Nanobody mutations against Immunity protein 22 from Tistrella mobilis

Target sequence: MTIKPRSVSVWVGDFGSEEAMTRYFEEDFTEDGDAIPSPFQATFHIDYDPYKFEADIFKGTSDIARALDDASYSEYYADDVKRSLSIIGEANTICIIFDCDPPQKKKDAYLTHILYKRI

Starting nanobody (VHH) sequence: QVQLQESGGGLVQAGGSLRLSCAASGNISSDATMGWYRQAPGKEREFVASISRTGLTLYADSVKGRFTISRDNAKNTVYLQMNSLKPEDTAVYYCAVKQSSLFVPPGEYDYWGQGTQVTVSS

Computed backbone of the complex, before any changes:
């Protein structure tokens, strides 16, 4: 049995390719094993539990909306995300993080933080 | 149907290395995420590492910089290179596959291997 998270943050956005999205979220490591923050972490100044993180790229906004119905704990946040998506228009990428403080920065060239919700 | 077969476990001294392999047979989706979980005696199963369909890797904080996950899509095989092993890494290591593209709790992964024992002596 999994303990329900206390909060959720969601970003949506657009990447030109799967490779571009992957590089944006990938951490790197020094020879000594120290983590180098991903562009995502560096941009939004966030620290998160990898177990509570998910990001993926889809064909478009309607595909994101369909995937949300199957996402864990989506009964608490899916309708809010769908409303934000309808305002934004086109997106191909979503990032979901549980139990992470909201970022100060709301968007960059690729992603917009569209939701922070205590659940 | 998908069947998962782990290999590469064993006994190793602290500071040593092991390489785990997990071969998947059957119809694995091109969208699948493959990963490794572990369970020590008396503890809940915990996330170790995963690699998505696009190659995005994630690691538990306890293994970052020491473990490396990789996949060979032609062989439907995922690997876990474990370096600088510590006694606290002792556990049964499970390969798992999820075919969903969004977050799924560990108990809801679609397929699980039988596990391979890793024992790290001090």
């Amino acid at each position: 049995m999994t303990i329900k998270p206390r909060s959720v943050s969601v970003w949506v956005g657009d990447f030109g390719s799967e490779e571009a999205m992957t590089r944006y979220f990938e951490e790197d490591f020094t020879e000594d094993g120290d983590a180098i923050p991903s562009p995502f972490q560096a941009t939004f100044h966030i620290d998160y539990d990898p177990y509570k993180f998910e990001a993926d790229i889809f064909k478009g906004t309607s595909d994101i909306a369909r995937a949300l119905d199957d996402a864990s704990y989506s009964e608490y946040y899916a309708d809010d995300v769908k409303r934000s998506l309808s305002i934004i228009g086109e997106a191909n990428t979503i990032c979901i993080i549980f139990d992470c403080d909201p970022p100060q920065k709301k968007k960059d060239a690729y992603l917009t933080h569209i939701l922070y919700k205590r659940i | 149907q998908v069947q998962l077969q782990e290999s590469g476990g064993g006994l190793v001294q602290a500071g040593g290395s092991l390489r785990l392999s997990c071969a998947a047979s059957g119809n694995i989706s091109s969208d699948a995420t493959m990963g490794w979980y572990r369970q020590a005696p008396g503890k809940e199963r915990e996330f170790v590492a995963s690699i998505s369909r696009t190659g995005l890797t994630l690691y538990a904080d306890s293994v970052k910089g020491r473990f490396t996950i990789s996949r060979d899509n032609a062989k439907n095989t995922v690997y876990l290179q474990m370096n600088s092993l510590k006694p606290e890494d002792t556990a049964v290591y499970y390969c798992a596959v999820k075919q969903s593209s969004l977050f799924v709790p560990p108990g809801e992964y679609d397929y699980w291997g039988q596990g391979t024992q890793v024992t790290v002596s001090s």

In the starting model, the nanobody's CDR2 loop lay against a target helix bearing Glu18, Thr22 and Phe25, and reached on to Glu26 and Phe29. CDR3 met target Glu54, a nonpolar patch around Phe58 and Ala67, and the loop containing Ser72. Residues are numbered sequentially along each chain, not by an antibody scheme. All structures and effects on binding were computed, not measured.

1. The R53F mutant showed far poorer predicted binding. In CDR2, Arg53 had formed salt bridges with target Glu18 and Asp56 and a hydrogen bond to the Ile57 backbone. Phenylalanine can supply neither kind of bond, which may be why the mutant could not be placed reliably.

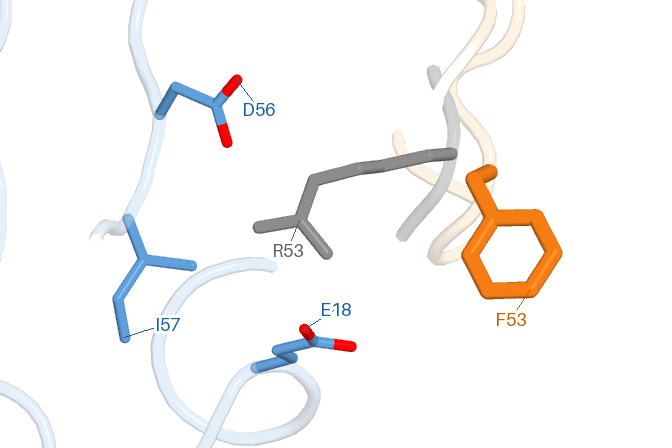
R53F laid onto the parent's pose, with the old side chain gray, the new one orange and target Glu18, Asp56 and Ile57 blue. These views use one predicted model apiece and draw its polar contacts as dashes; some don't hold up in repeat predictions, and the text doesn't count them.

2. Y59L sharply lowered predicted affinity. Tyr59 in CDR2 had rested against target Phe29, and with leucine no dependable binding mode emerged. Contact between aromatic rings may have mattered more than hydrophobicity alone.

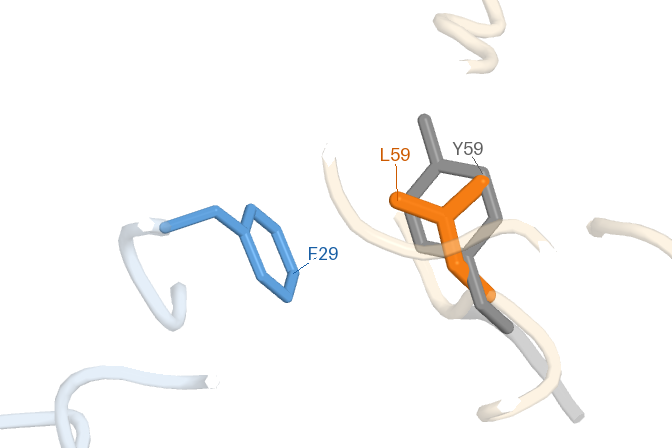
Y59L beside target Phe29.

3. Under T57H, modelled binding was far better, and this mutant became the parent sequence. His57 in CDR2 kept threonine's backbone and side-chain hydrogen bonds to target Glu26 and also packed against that residue. The ring probably added contact surface without sacrificing polar bonding.

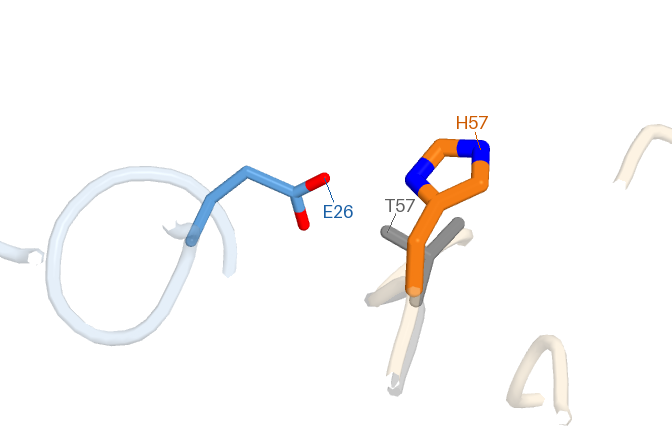
T57H beside target Glu26.

4. The F103R+P105A mutant showed better predicted binding, and both CDR3 mutations were carried forward. Phe103 and Pro105 had packed against target Ser72, with Phe103 also bonding to it through the backbone, whereas their replacements only grazed the target. Elsewhere, binder Ser101 gained a hydrogen bond to target Asp56, and framework Phe47 reached target Pro50. This mutant alone could not show which mutation helped.

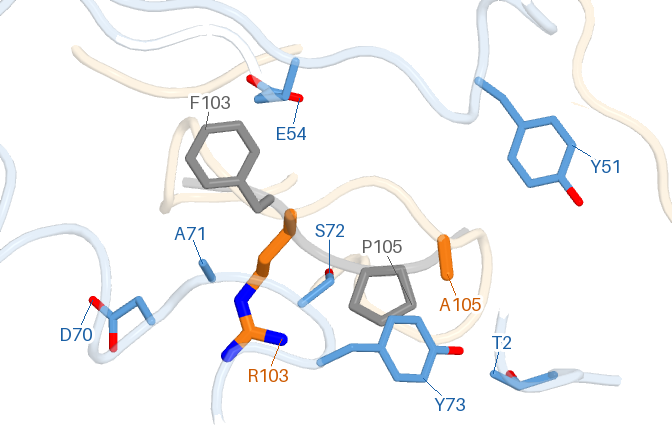
F103R+P105A with target residues including Tyr51, Glu54, Asp70, Ser72 and Tyr73.

5. T54S greatly reduced computed affinity. Serine at this CDR2 position still touched target Glu18 but lost the hydrogen bond to Thr22, and binder Tyr59 came away from target Phe29. Threonine's methyl group may have oriented the hydroxyl toward the helix.

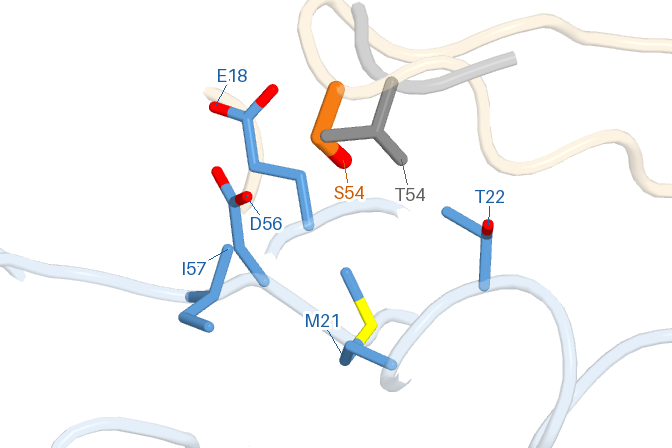
T54S with target Glu18, Met21, Thr22, Asp56 and Ile57.

6. Under the reversion R103F, predicted binding was better, giving a new parent sequence. Where arginine had made only glancing contact, phenylalanine packed among target Lys52, Glu54, Ser72, Tyr73 and Phe98 and restored the backbone pairing with Ser72. The backbone of binder Ala105 also bonded to Ser72. Only P105A separated this sequence from mutant 3, so alanine was itself favorable, perhaps because it has the backbone NH that proline lacks.

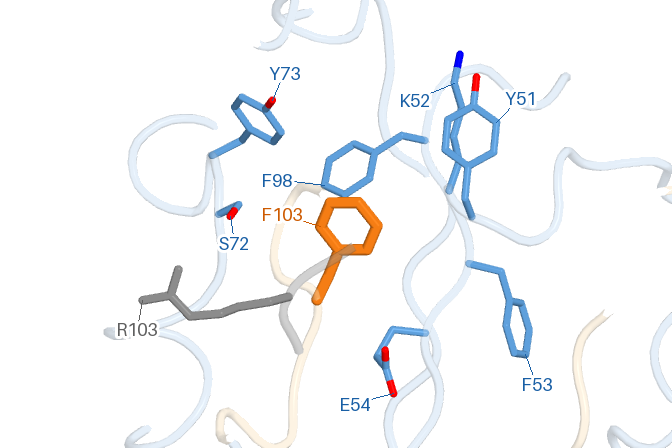
R103F with target residues including Lys52, Glu54, Ser72, Tyr73 and Phe98.

7. The H57T mutant showed poorer modelled binding. Threonine preserved the hydrogen bonds to target Glu26 but gave up the packing against it, supporting the inference that histidine's advantage came from its ring.

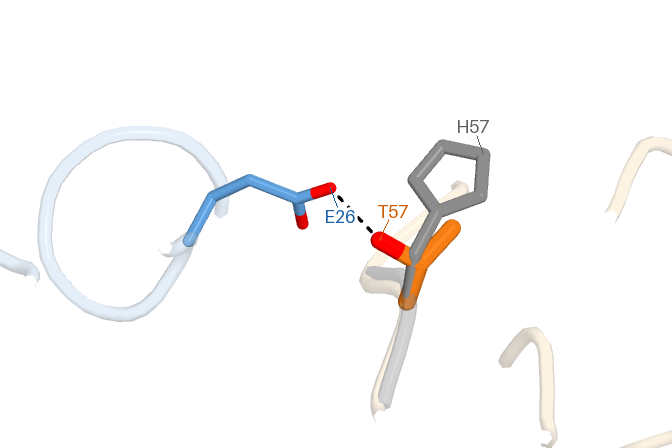
H57T beside target Glu26.

8. H57T+L102R lowered predicted affinity steeply. Position 57 again lost its packing against target Glu26. In CDR3, Leu102 had sat among target Phe58, Ala67, Leu68 and Ile94, while arginine lay against Asp70 instead. The drop exceeded that for H57T alone, suggesting an added cost for leaving the nonpolar patch.

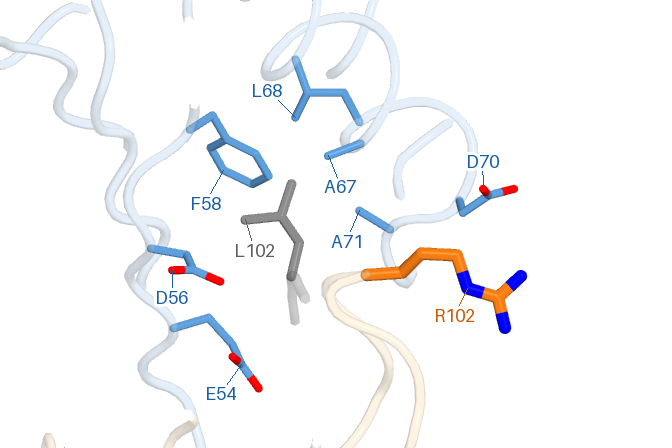
L102R with target residues including Phe58, Ala67, Leu68 and Asp70.

9. Under S101T+L102Y, computed binding was worse. Ser101 in CDR3 had leaned on target Phe58, which threonine only brushed. Tyr102 kept contact with target Ala67 and hydrogen-bonded to Asp70, but lost Phe58, Leu68 and Ile94. Reduced nonpolar packing was a plausible cause, though neither mutation was tested alone.

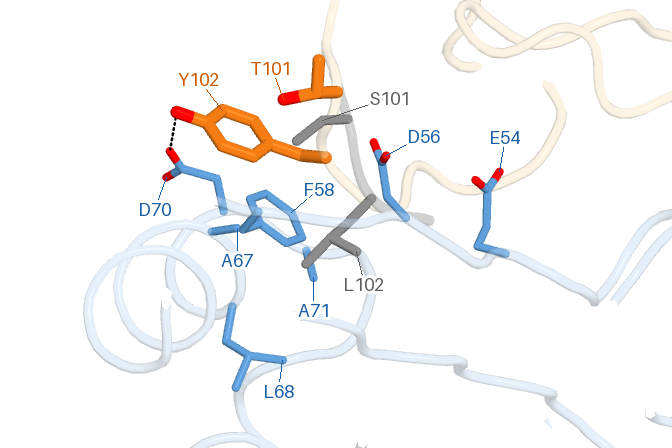
S101T+L102Y with target residues including Asp56, Phe58, Ala67 and Asp70.

10. The K98N mutant showed poorer predicted binding. Lys98 in CDR3 had formed a salt bridge with Glu54 on a target strand. Asparagine made no lasting contact, presumably lacking both the reach and the charge.

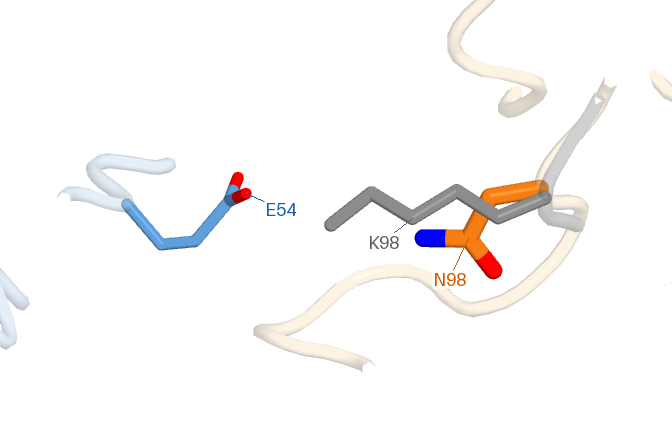
K98N beside target Glu54.

11. Y59N cut modelled affinity severely. Tyrosine's packing against target Phe29 gave way to faint contact with Phe29 and Pro50. Together with Y59L, this pointed to a preference for a large aromatic side chain.

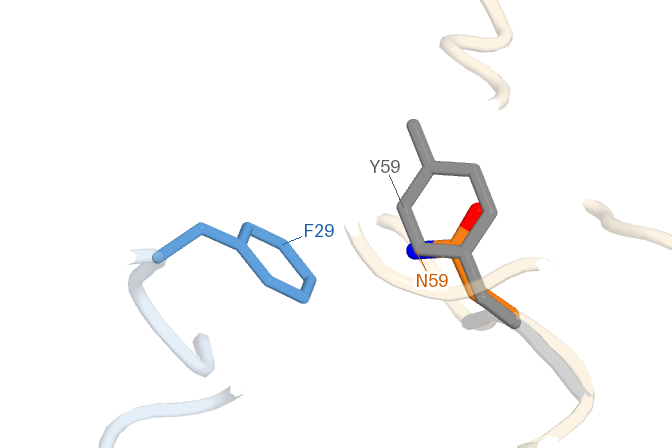
Y59N beside target Phe29.

12. Under L102K, binding was predicted to be worse. Lysine lost leucine's contacts with target Phe58, Ala67, Leu68 and Ile94 and found no stable partner, and the nanobody shifted on the target. Like arginine, it probably suited the nonpolar patch poorly because burying a charge is costly.

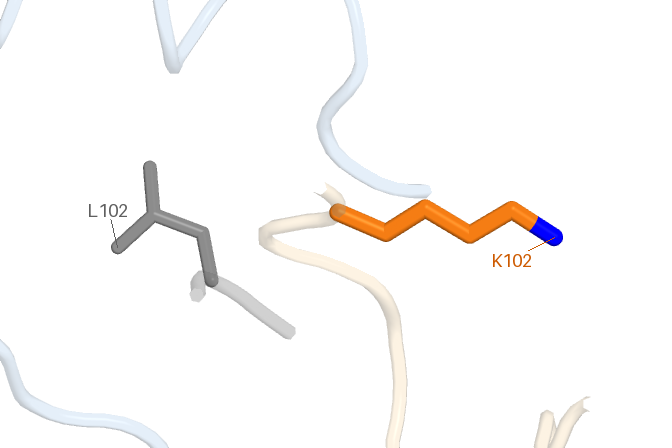
L102K, with the parent laid onto the new pose and no target residue near enough to draw.

13. The L56Y mutant showed much poorer computed binding. Leu56 in CDR2 had nestled among target Thr22, Phe25, Glu26 and Phe53, but with tyrosine the nanobody's placement became uncertain. The longer, more rigid side chain may not have fitted beside the helix.

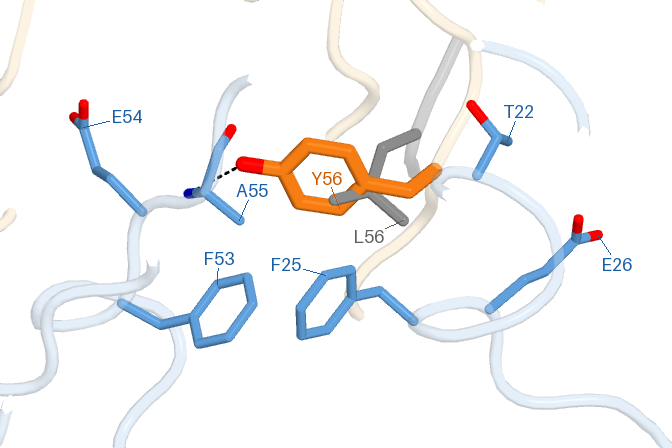
L56Y with target residues including Thr22, Phe25, Glu26 and Phe53.

14. T54S, repeated with Phe103 restored, again lowered predicted affinity greatly. Serine kept contact with target Glu18 but hydrogen-bonded to Asp56 instead of Thr22. Binder Arg53 lost its salt bridge to target Glu18, and binder Tyr59 again left target Phe29, suggesting that threonine helped seat the whole of CDR2.

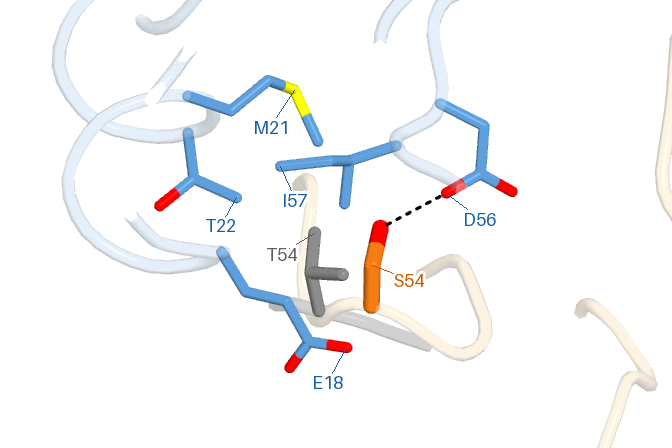
T54S with target Glu18, Met21, Thr22, Asp56 and Ile57.

15. Under F103M, modelled binding was worse. Methionine held no consistent contact, losing both the ring's packing around target Tyr73 and Phe98 and the backbone pairing with Ser72. Although hydrophobic, it may have been too flexible to anchor CDR3.

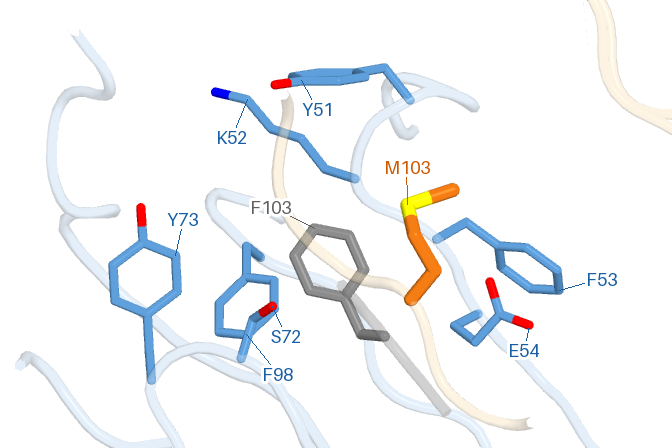
F103M with target residues including Lys52, Glu54, Ser72, Tyr73 and Phe98.

16. The L56K+F103I mutant showed far poorer predicted binding. It replaced the leucine beside target Phe25 and Phe53 with a charged residue and removed the ring beside target Tyr73 and Phe98. No trustworthy complex resulted, so contacts could not apportion the loss.

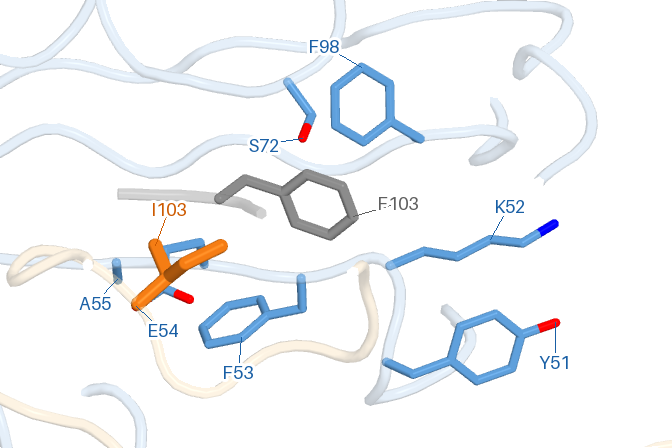
F103I from the double mutant laid onto the parent's pose, with target residues including Lys52, Glu54, Ser72 and Phe98.

17. E108L strongly reduced computed affinity. Glu108 in CDR3 had hydrogen-bonded to target Ser72, which leucine scarcely reached, and binder Phe103 also lost contact with target Tyr73. The carboxylate probably helped hold CDR3 against this loop.

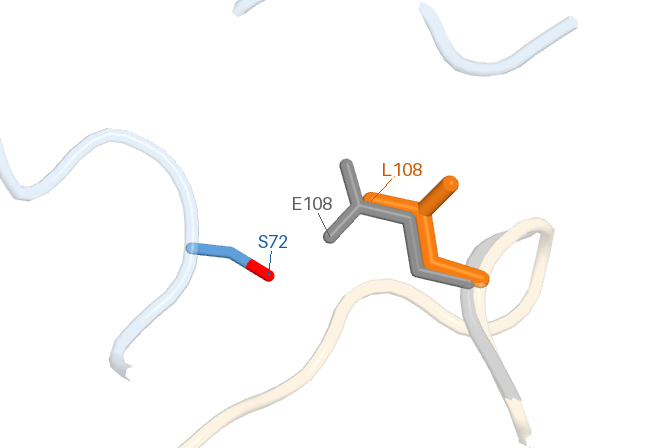
E108L beside target Ser72.

18. Under F103I, predicted binding was essentially unaffected, and the parent sequence was kept. Isoleucine traded phenylalanine's contacts for packing against target Ala71. In apparent compensation, binder Leu102 took over the backbone pairing with target Ser72, though it left Phe58 and Leu68, and binder Ser101 bonded to target Asp56. This implicated L56K as the main liability in mutant 16.

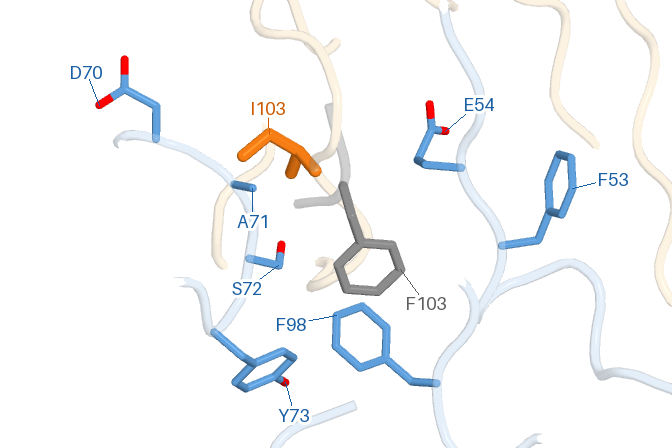
F103I with target residues including Ala71, Ser72, Tyr73 and Phe98.

The best design was mutant 6, which carried T57H+P105A relative to the start. Its interface was modelled with confidence, and its predicted binding was far better than the starting nanobody's.

Final sequence: QVQLQESGGGLVQAGGSLRLSCAASGNISSDATMGWYRQAPGKEREFVASISRTGLHLYADSVKGRFTISRDNAKNTVYLQMNSLKPEDTAVYYCAVKQSSLFVAPGEYDYWGQGTQVTVSS

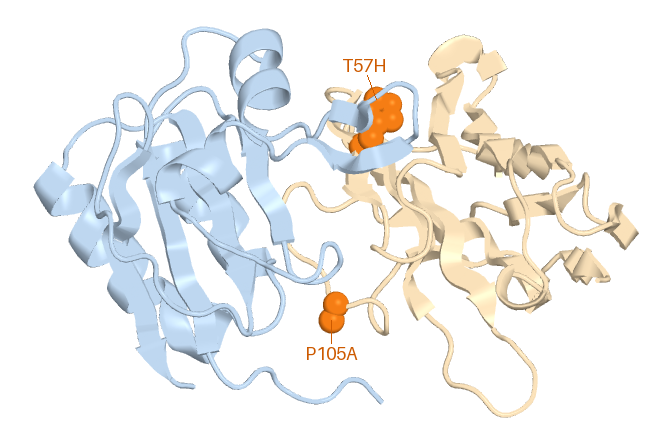
The final complex, with the target pale blue, the nanobody pale orange and the T57H+P105A side chains as orange spheres.

In CDR2, the predictions favored a positive Arg53 for target Glu18 and Asp56, Thr54 bonding to target Thr22, and an aliphatic Leu56 against target Phe25 and Phe53. They also favored rings at His57, which both bonded to and packed against target Glu26, and at Tyr59, which met target Phe29.

In CDR3, they favored a positive Lys98 opposite target Glu54 and a nonpolar Leu102 in the patch around target Phe58 and Ala67. The target's Ser72 loop was best served by phenylalanine or isoleucine at binder position 103, alanine over proline at 105, and a hydrogen-bonding glutamate at 108.

The predictions argued against removing the charged side chains at binder positions 53, 98 and 108, putting a charge or a tyrosine at 56 or 102, losing the ring at 59, or using long, flexible residues at 103. Even trimming Thr54 to serine carried a large predicted cost.